Target, a DUF2489 domain-containing protein from Granulicella pectinivorans (possibly a single domain of it): MKEQRIQAMVQEITAASIAGQLGSVETCFILWPLILQTTRPIAPEDKALVGTVINETSHLPVGRLKDDWHPDFVGPKLAELYRYEIQIREDVKHLCERLQQQFATDMEKA

Starting binder, an 87-residue minibinder: MKLSKEDVKYVLELANELDYDEVVEEIMKRKNISKEEAKEILEALIDSGAIQSFRGRLVGLYGLNIEEAIQQVINYLKKHKPYLLEN

The two are predicted to dock like this:
Amino acid sequence: MKEQRIQAMVQEITAASIAGQLGSVETCFILWPLILQTTRPIAPEDKALVGTVINETSHLPVGRLKDDWHPDFVGPKLAELYRYEIQIREDVKHLCERLQQQFATDMEKA
Amino acid sequence: MKLSKEDVKYVLELANELDYDEVVEEIMKRKNISKEEAKEILEALIDSGAIQSFRGRLVGLYGLNIEEAIQQVINYLKKHKPYLLEN
């Protein structure tokens, strides 16, 4: 993926997350492939936060994968996901603000 | 409009490089189908969880290697949209 597209997507995703239009856990899952592909240096603590959120929720029915879960188990796992969402919401908001500033700087034009 | 395993692989590889409309166009050319049919295919792969999207834009594969992504799509289509799979 071209860096100009990654920049535009990161800015749009982080803005949506800050505005409350995108959940904090889902924000991290969407940002992860962009963080892995960008040529920008990502602060180690920012990459670690996104990675931690994904690791702590990889056993939960995030996004489309919840449809493969047995109905008897999905409800309690969604409740667990919601509780985790609340715990990390402010940290992810601050992450999004940092990424907005980091991706607002123009890279060398191609 | 029937998808082979190789068709699925092709679309997944495009999703890492191209945006939504570009992938739709490539599917149309590969399968010689309408835009609406190509969108149905791409949306089905997104619904499978193998392709991550945001507001109609493709972000990439959802943490899966290509072989796991192919199998996830095939499993999803067998269960939910078997009419899209080649026999």

The target site is mostly helical. It offers nonpolar residues (Met9, Ile13, Ala16, Phe29, Ile30, Trp32, Pro33, Leu34, Leu36, Leu65), charged or polar ones (Arg5, Glu12, Gln37, Arg64, Asp67, Asp68), and Met1, Gln21 and Leu22 in loops. All structures and outcomes here are computed predictions about the interface, not measurements. Each step makes replacements in the binder and is compared with the best design so far, initially the starting binder, which has no reliable modelled placement.

What happens with Lys39 to Glu, Asp47 to His, Asn65 to Val and Tyr83 to His? Computed binding goes up sharply, and all four are carried forward. The binder now settles on the target, with His47 in its third helix resting against target Arg64 and Asp67. The other three make no lasting contact, but no single replacement can be credited.

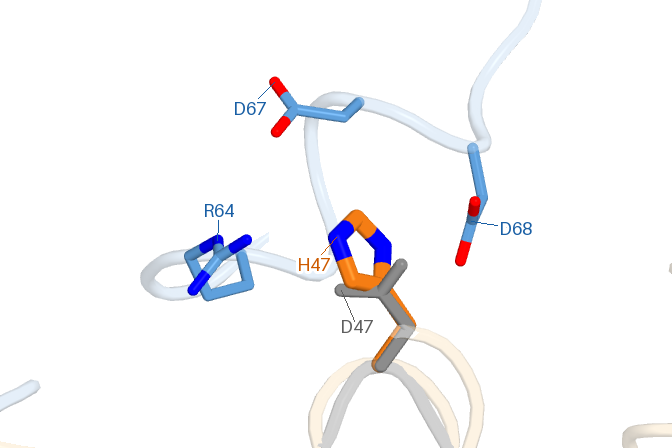
Asp47 to His near target Arg64, Asp67 and Asp68, with the old binder overlaid on the new pose, the old side chain gray, the new orange and target residues blue. Only one of the repeated predictions is pictured each time, with dashes for its possible hydrogen bonds; the text goes by what most predictions agree on, which may be fewer bonds.

What do Phe54 to Asn and Leu61 to Met do? The design ranks far worse and loses its reliable placement. Phe54, on the binder's first strand, lies against target Glu12, Ile13, Ala16, Leu22 and Ile30, while Leu61, in a loop, meets target Pro33. Small, polar Asn probably covers that largely greasy patch poorly, though Met61 may contribute.

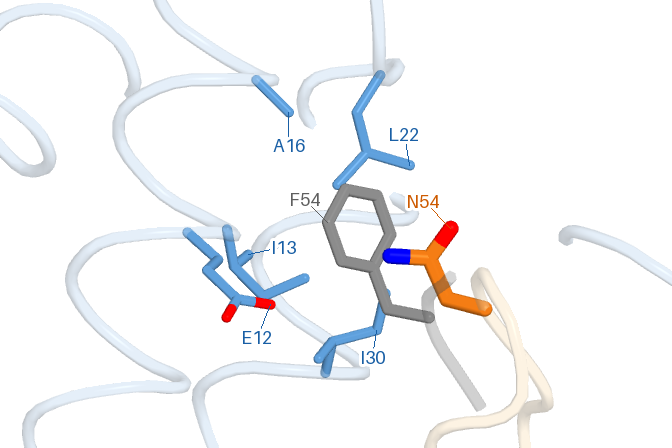
Phe54 to Asn, with target Glu12, Ile13, Ala16, Leu22 and Ile30.

How do Ile46 to Thr and Gly63 to Met fare? Predicted affinity decreases. In the third helix, Thr46 gives up Ile's light touch on target Arg64. In the loop, Gly63 grazes target Leu36, whereas Met leans on target Gln37. Binder Arg57 also reaches target Glu12, but these additions bring no net benefit.

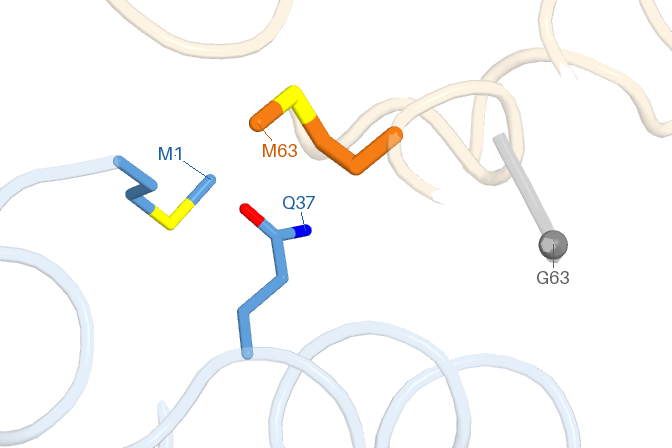
Gly63 to Met with target Met1 and Gln37, the old binder overlaid on the new pose.

What about Phe54 to Leu with Tyr62 to Phe? Computed binding goes down steeply, leaving no dependable pose. Leu is nonpolar but lacks the broad ring that spans the patch around target Ile13, so size or shape may matter there. The loop residue Tyr62, which only brushes target Gln37, loses its hydroxyl too, so the cause is not isolated.

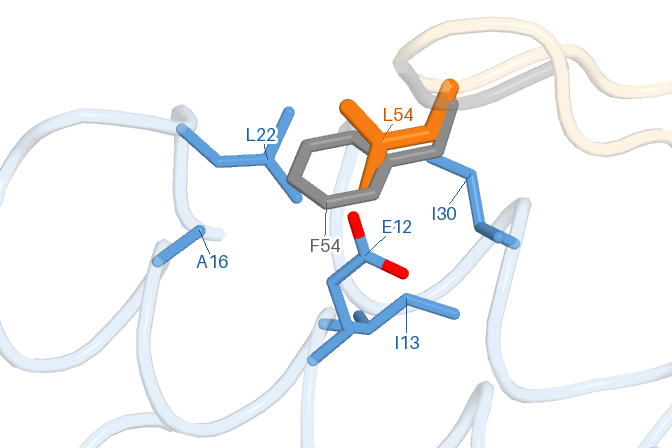
Phe54 to Leu, with target Glu12, Ile13, Ala16, Leu22 and Ile30.

Where do Glu17 to Pro and His47 to Ala lead? To a far worse rank and an uncertain placement. Glu17 only skims target Arg5, but proline could distort the binder's first helix. Ala47 is probably too short to reach target Arg64 and Asp67 as His does.

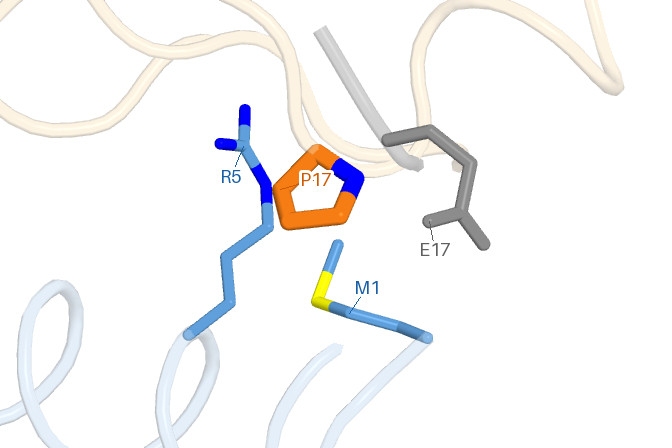
Glu17 to Pro with target Met1 and Arg5, the variant overlaid on the earlier design's pose.

What comes of Leu61 to Thr and Asn75 to Ser? Predicted affinity increases, making this the best design so far. Thr61 touches target Pro33 more lightly than Leu, and position 75, in the fourth helix, has no persistent contact either way. The contacts do not explain the gain.

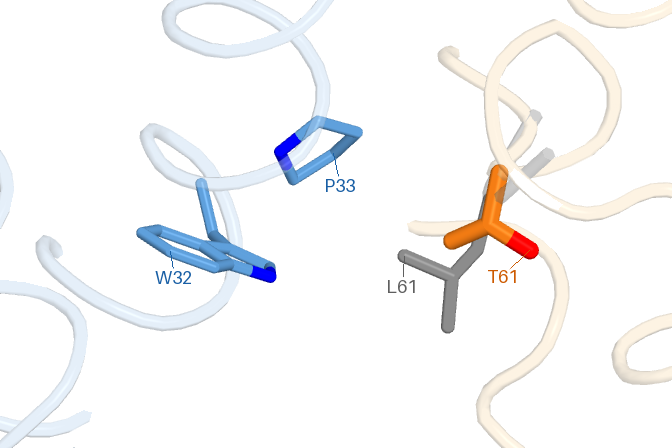
Leu61 to Thr, with target Trp32 and Pro33.

How do Arg57 to Lys and Val59 to Ile, both on the second strand, compare? The design ranks worse. Ile59 keeps Val's contacts with target Met1, Met9, Pro33 and Leu34. Lys57 stays against target Met9 but drops Arg's salt bridge to target Glu12, which binder Arg55 takes over. Binder Leu58 loses its backbone hydrogen bond to target Arg5, suggesting that the strand sits less well.

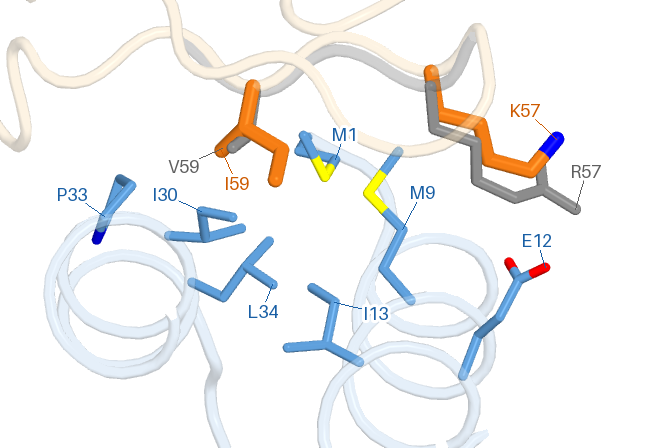
Val59 to Ile and Arg57 to Lys, with target Met1, Met9, Glu12, Ile13, Ile30, Pro33 and Leu34.

What follows from Glu17 to Leu, Ile46 to Met, Arg55 to Gly and Tyr76 to Phe? Predicted affinity decreases greatly, and no trustworthy pose remains. Phe76 lacks the hydroxyl for Tyr's hydrogen bond to target Asp68, and Gly55 has no side chain to reach target Gln21. The residues meeting target Arg5 and Arg64 change too, so the loss cannot be assigned to one.

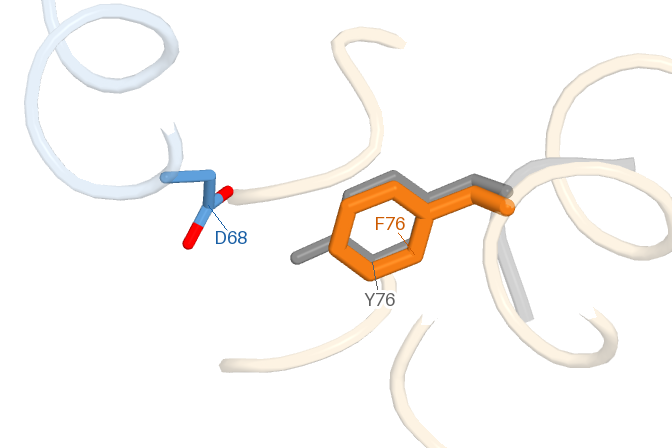
Tyr76 to Phe, with target Asp68.

And Glu17 to Asp, Leu18 to Val, Glu43 to Gln and Gln52 to Glu? This variant ranks far worse, with no settled position. Neutral Gln43 cannot keep Glu's salt bridge to target Arg64, and Glu52 brings a charge where Gln lies on nonpolar target Phe29 and Ile30. Either could be costly, as could disturbing the stretch where Leu18's backbone bonds to target Arg5.

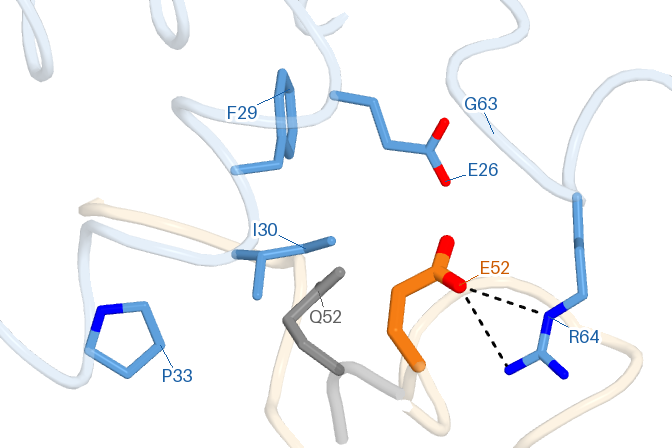
Gln52 to Glu, with target Glu26, Phe29, Ile30, Pro33, Gly63 and Arg64.

What does Leu64 to Glu do alone? Computed binding goes up, and the replacement is kept. This binder loop position trades a faint touch on target Leu36 for one on target Gln37. A polar residue may suit a mostly exposed spot, but the contacts give no clear reason: binder Asn16 even lets go of target Met1 and Gln37, and Phe54 of target Glu12.

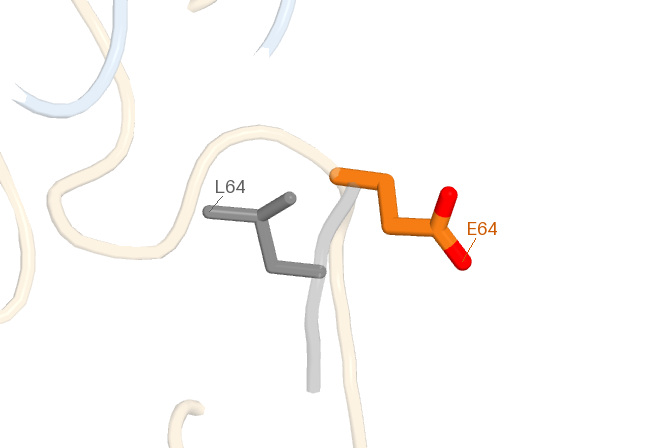
Leu64 to Glu, with the old binder overlaid on the new pose.

What is the effect of His47 to Asp? Predicted affinity is essentially unchanged, and His stays. His hydrogen-bonds to the backbone of target Arg64 and rests against that residue and target Asp67, whereas Asp forms a salt bridge with the arginine. The two arrangements seem comparable, which cautions against crediting His47 for the first step.

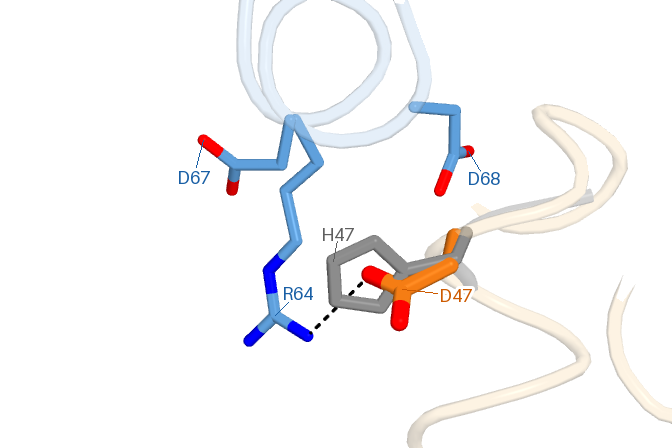
His47 to Asp, with target Arg64, Asp67 and Asp68.

How does Gly63 to Lys turn out? Computed binding goes down. Gly grazes target Pro33 and Gln37, while Lys holds no contact, although binder Asn16, Phe54 and Tyr62 gain some. Together with the earlier Met variant, this suggests that the loop benefits from glycine's smallness or backbone freedom.

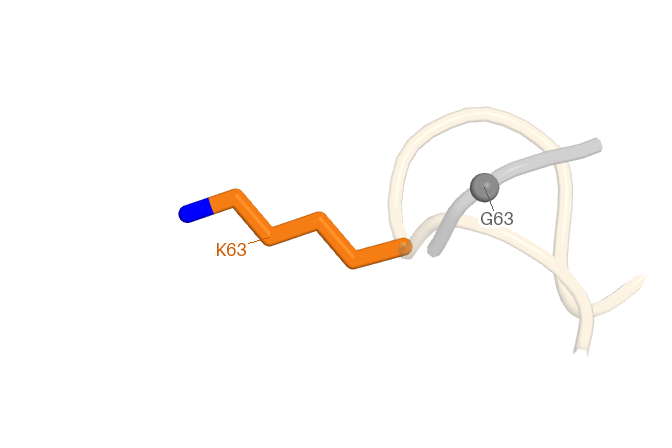
Gly63 to Lys, with the old binder overlaid on the new pose.

What results from Glu17 to Val, Ile46 to Thr, Arg57 to Glu and Thr61 to Val? Predicted affinity decreases markedly. Glu57 pairs with target Arg5, removing a like-charge encounter, but abandons target Glu12, and binder Asp19 loses its own bridge to that arginine. Thr46 loosens against target Arg64, binder Val59 leaves target Met1, and Val17 and Val61 make only glancing contact. The new salt bridge may simply displace an existing one, though the replacements' effects cannot be separated.

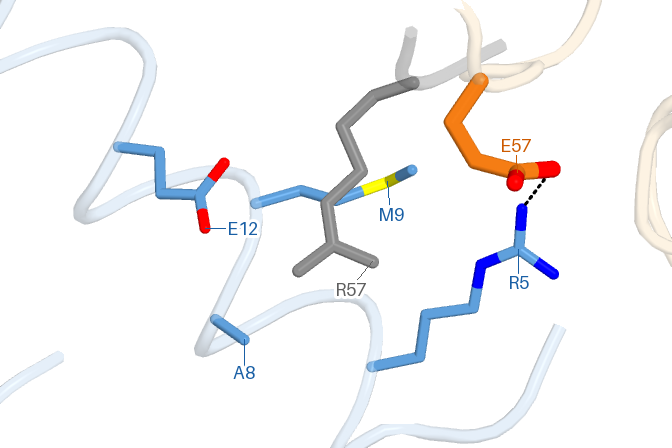
Arg57 to Glu, with target Arg5, Ala8, Met9 and Glu12.

What about Lys35 to Glu, His47 to Asp, Arg55 to Ala and His83 to Glu? The design ranks about the same, and none is adopted. Asp47 again pairs with target Arg64, while positions 35 and 83 stay off the interface. Ala55 forfeits Arg's hydrogen bond to target Gln21, which therefore looks dispensable in this combination.

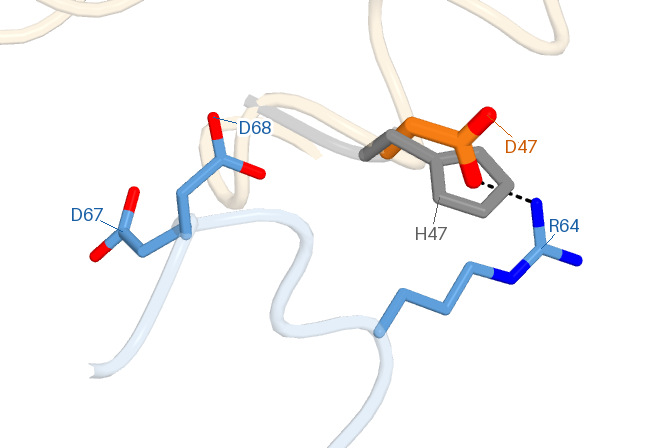
His47 to Asp, with target Arg64, Asp67 and Asp68.

How do Leu18 to Trp and Glu64 to His perform? The pair ranks worse. Trp18 keeps the hydrogen bond to target Arg5, which comes from the backbone, and its ring adds no contact. His64 loses Glu's faint touch on target Gln37. Binder Asn16 and Phe54 regain contacts, so the decline has no obvious explanation.

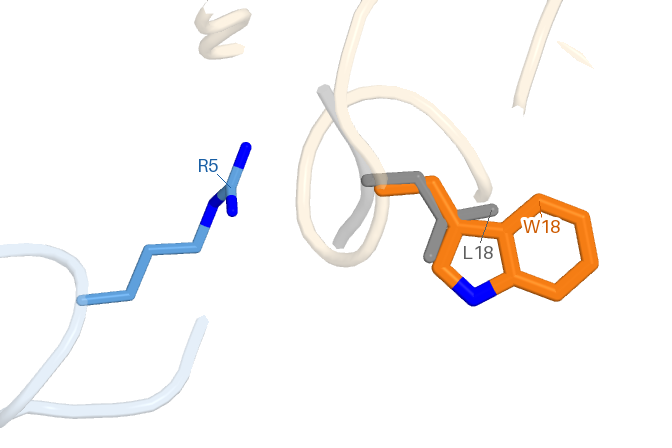
Leu18 to Trp, with target Arg5.

What happens with Gly60 to Arg? Computed binding goes down. On the second strand, Gly skims target Pro33, and the much longer Arg adds only a brush with target Gln37. Binder Asn16 gains hydrogen bonds to target Arg5 and Gln37, so the loss may reflect strain in the binder more than missing contacts.

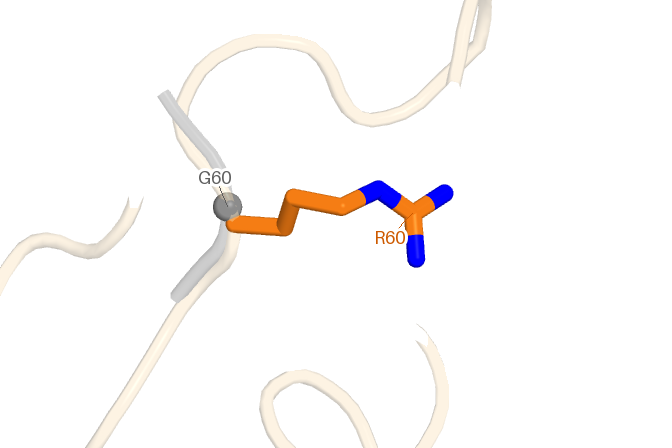
Gly60 to Arg in close-up.

The overall best design carries Lys39 to Glu, Asp47 to His, Leu61 to Thr, Leu64 to Glu, Asn65 to Val, Asn75 to Ser and Tyr83 to His. It ranks far better than the start, and its interface is predicted with confidence.

Final binder: MKLSKEDVKYVLELANELDYDEVVEEIMKRKNISKEEAEEILEALIHSGAIQSFRGRLVGTYGEVIEEAIQQVISYLKKHKPHLLEN

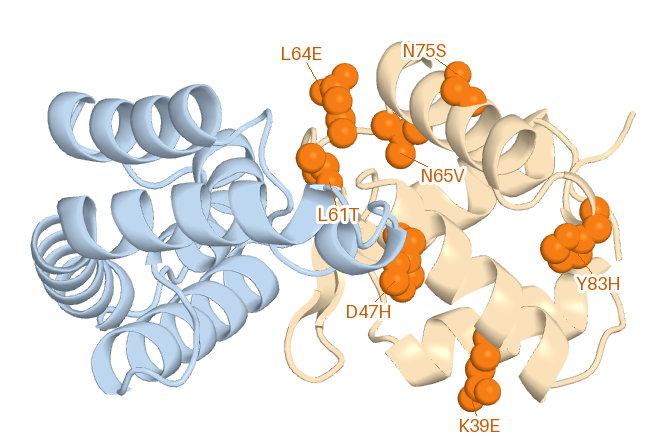
The final complex, with the target pale blue, the binder pale orange and side chains differing from the start as orange spheres.

So what does this target want from a binder? The predictions favor nonpolar cover from the strands: Phe54 over target Ile13, Ala16 and Leu22, and Val59 against target Met1, Met9, Pro33 and Leu34, with neutral Gln52 on target Phe29 and Ile30. Around these, binder Arg57 pairs with target Glu12, while Asp19 and the backbones of Leu18 and Leu58 hold target Arg5. Binder Glu43, Ile46 and either His or Asp at 47 engage target Arg64, and Tyr76 hydrogen-bonds to target Asp68. Much of this support comes from combined replacements, so individual contributions remain uncertain.

The predictions also favor Glu over Leu at binder position 64. They argue against long side chains in place of Gly60 or Gly63 and, more tentatively, against shrinking Phe54, exchanging Arg57 or removing the polar groups that meet target Arg64 and Asp68.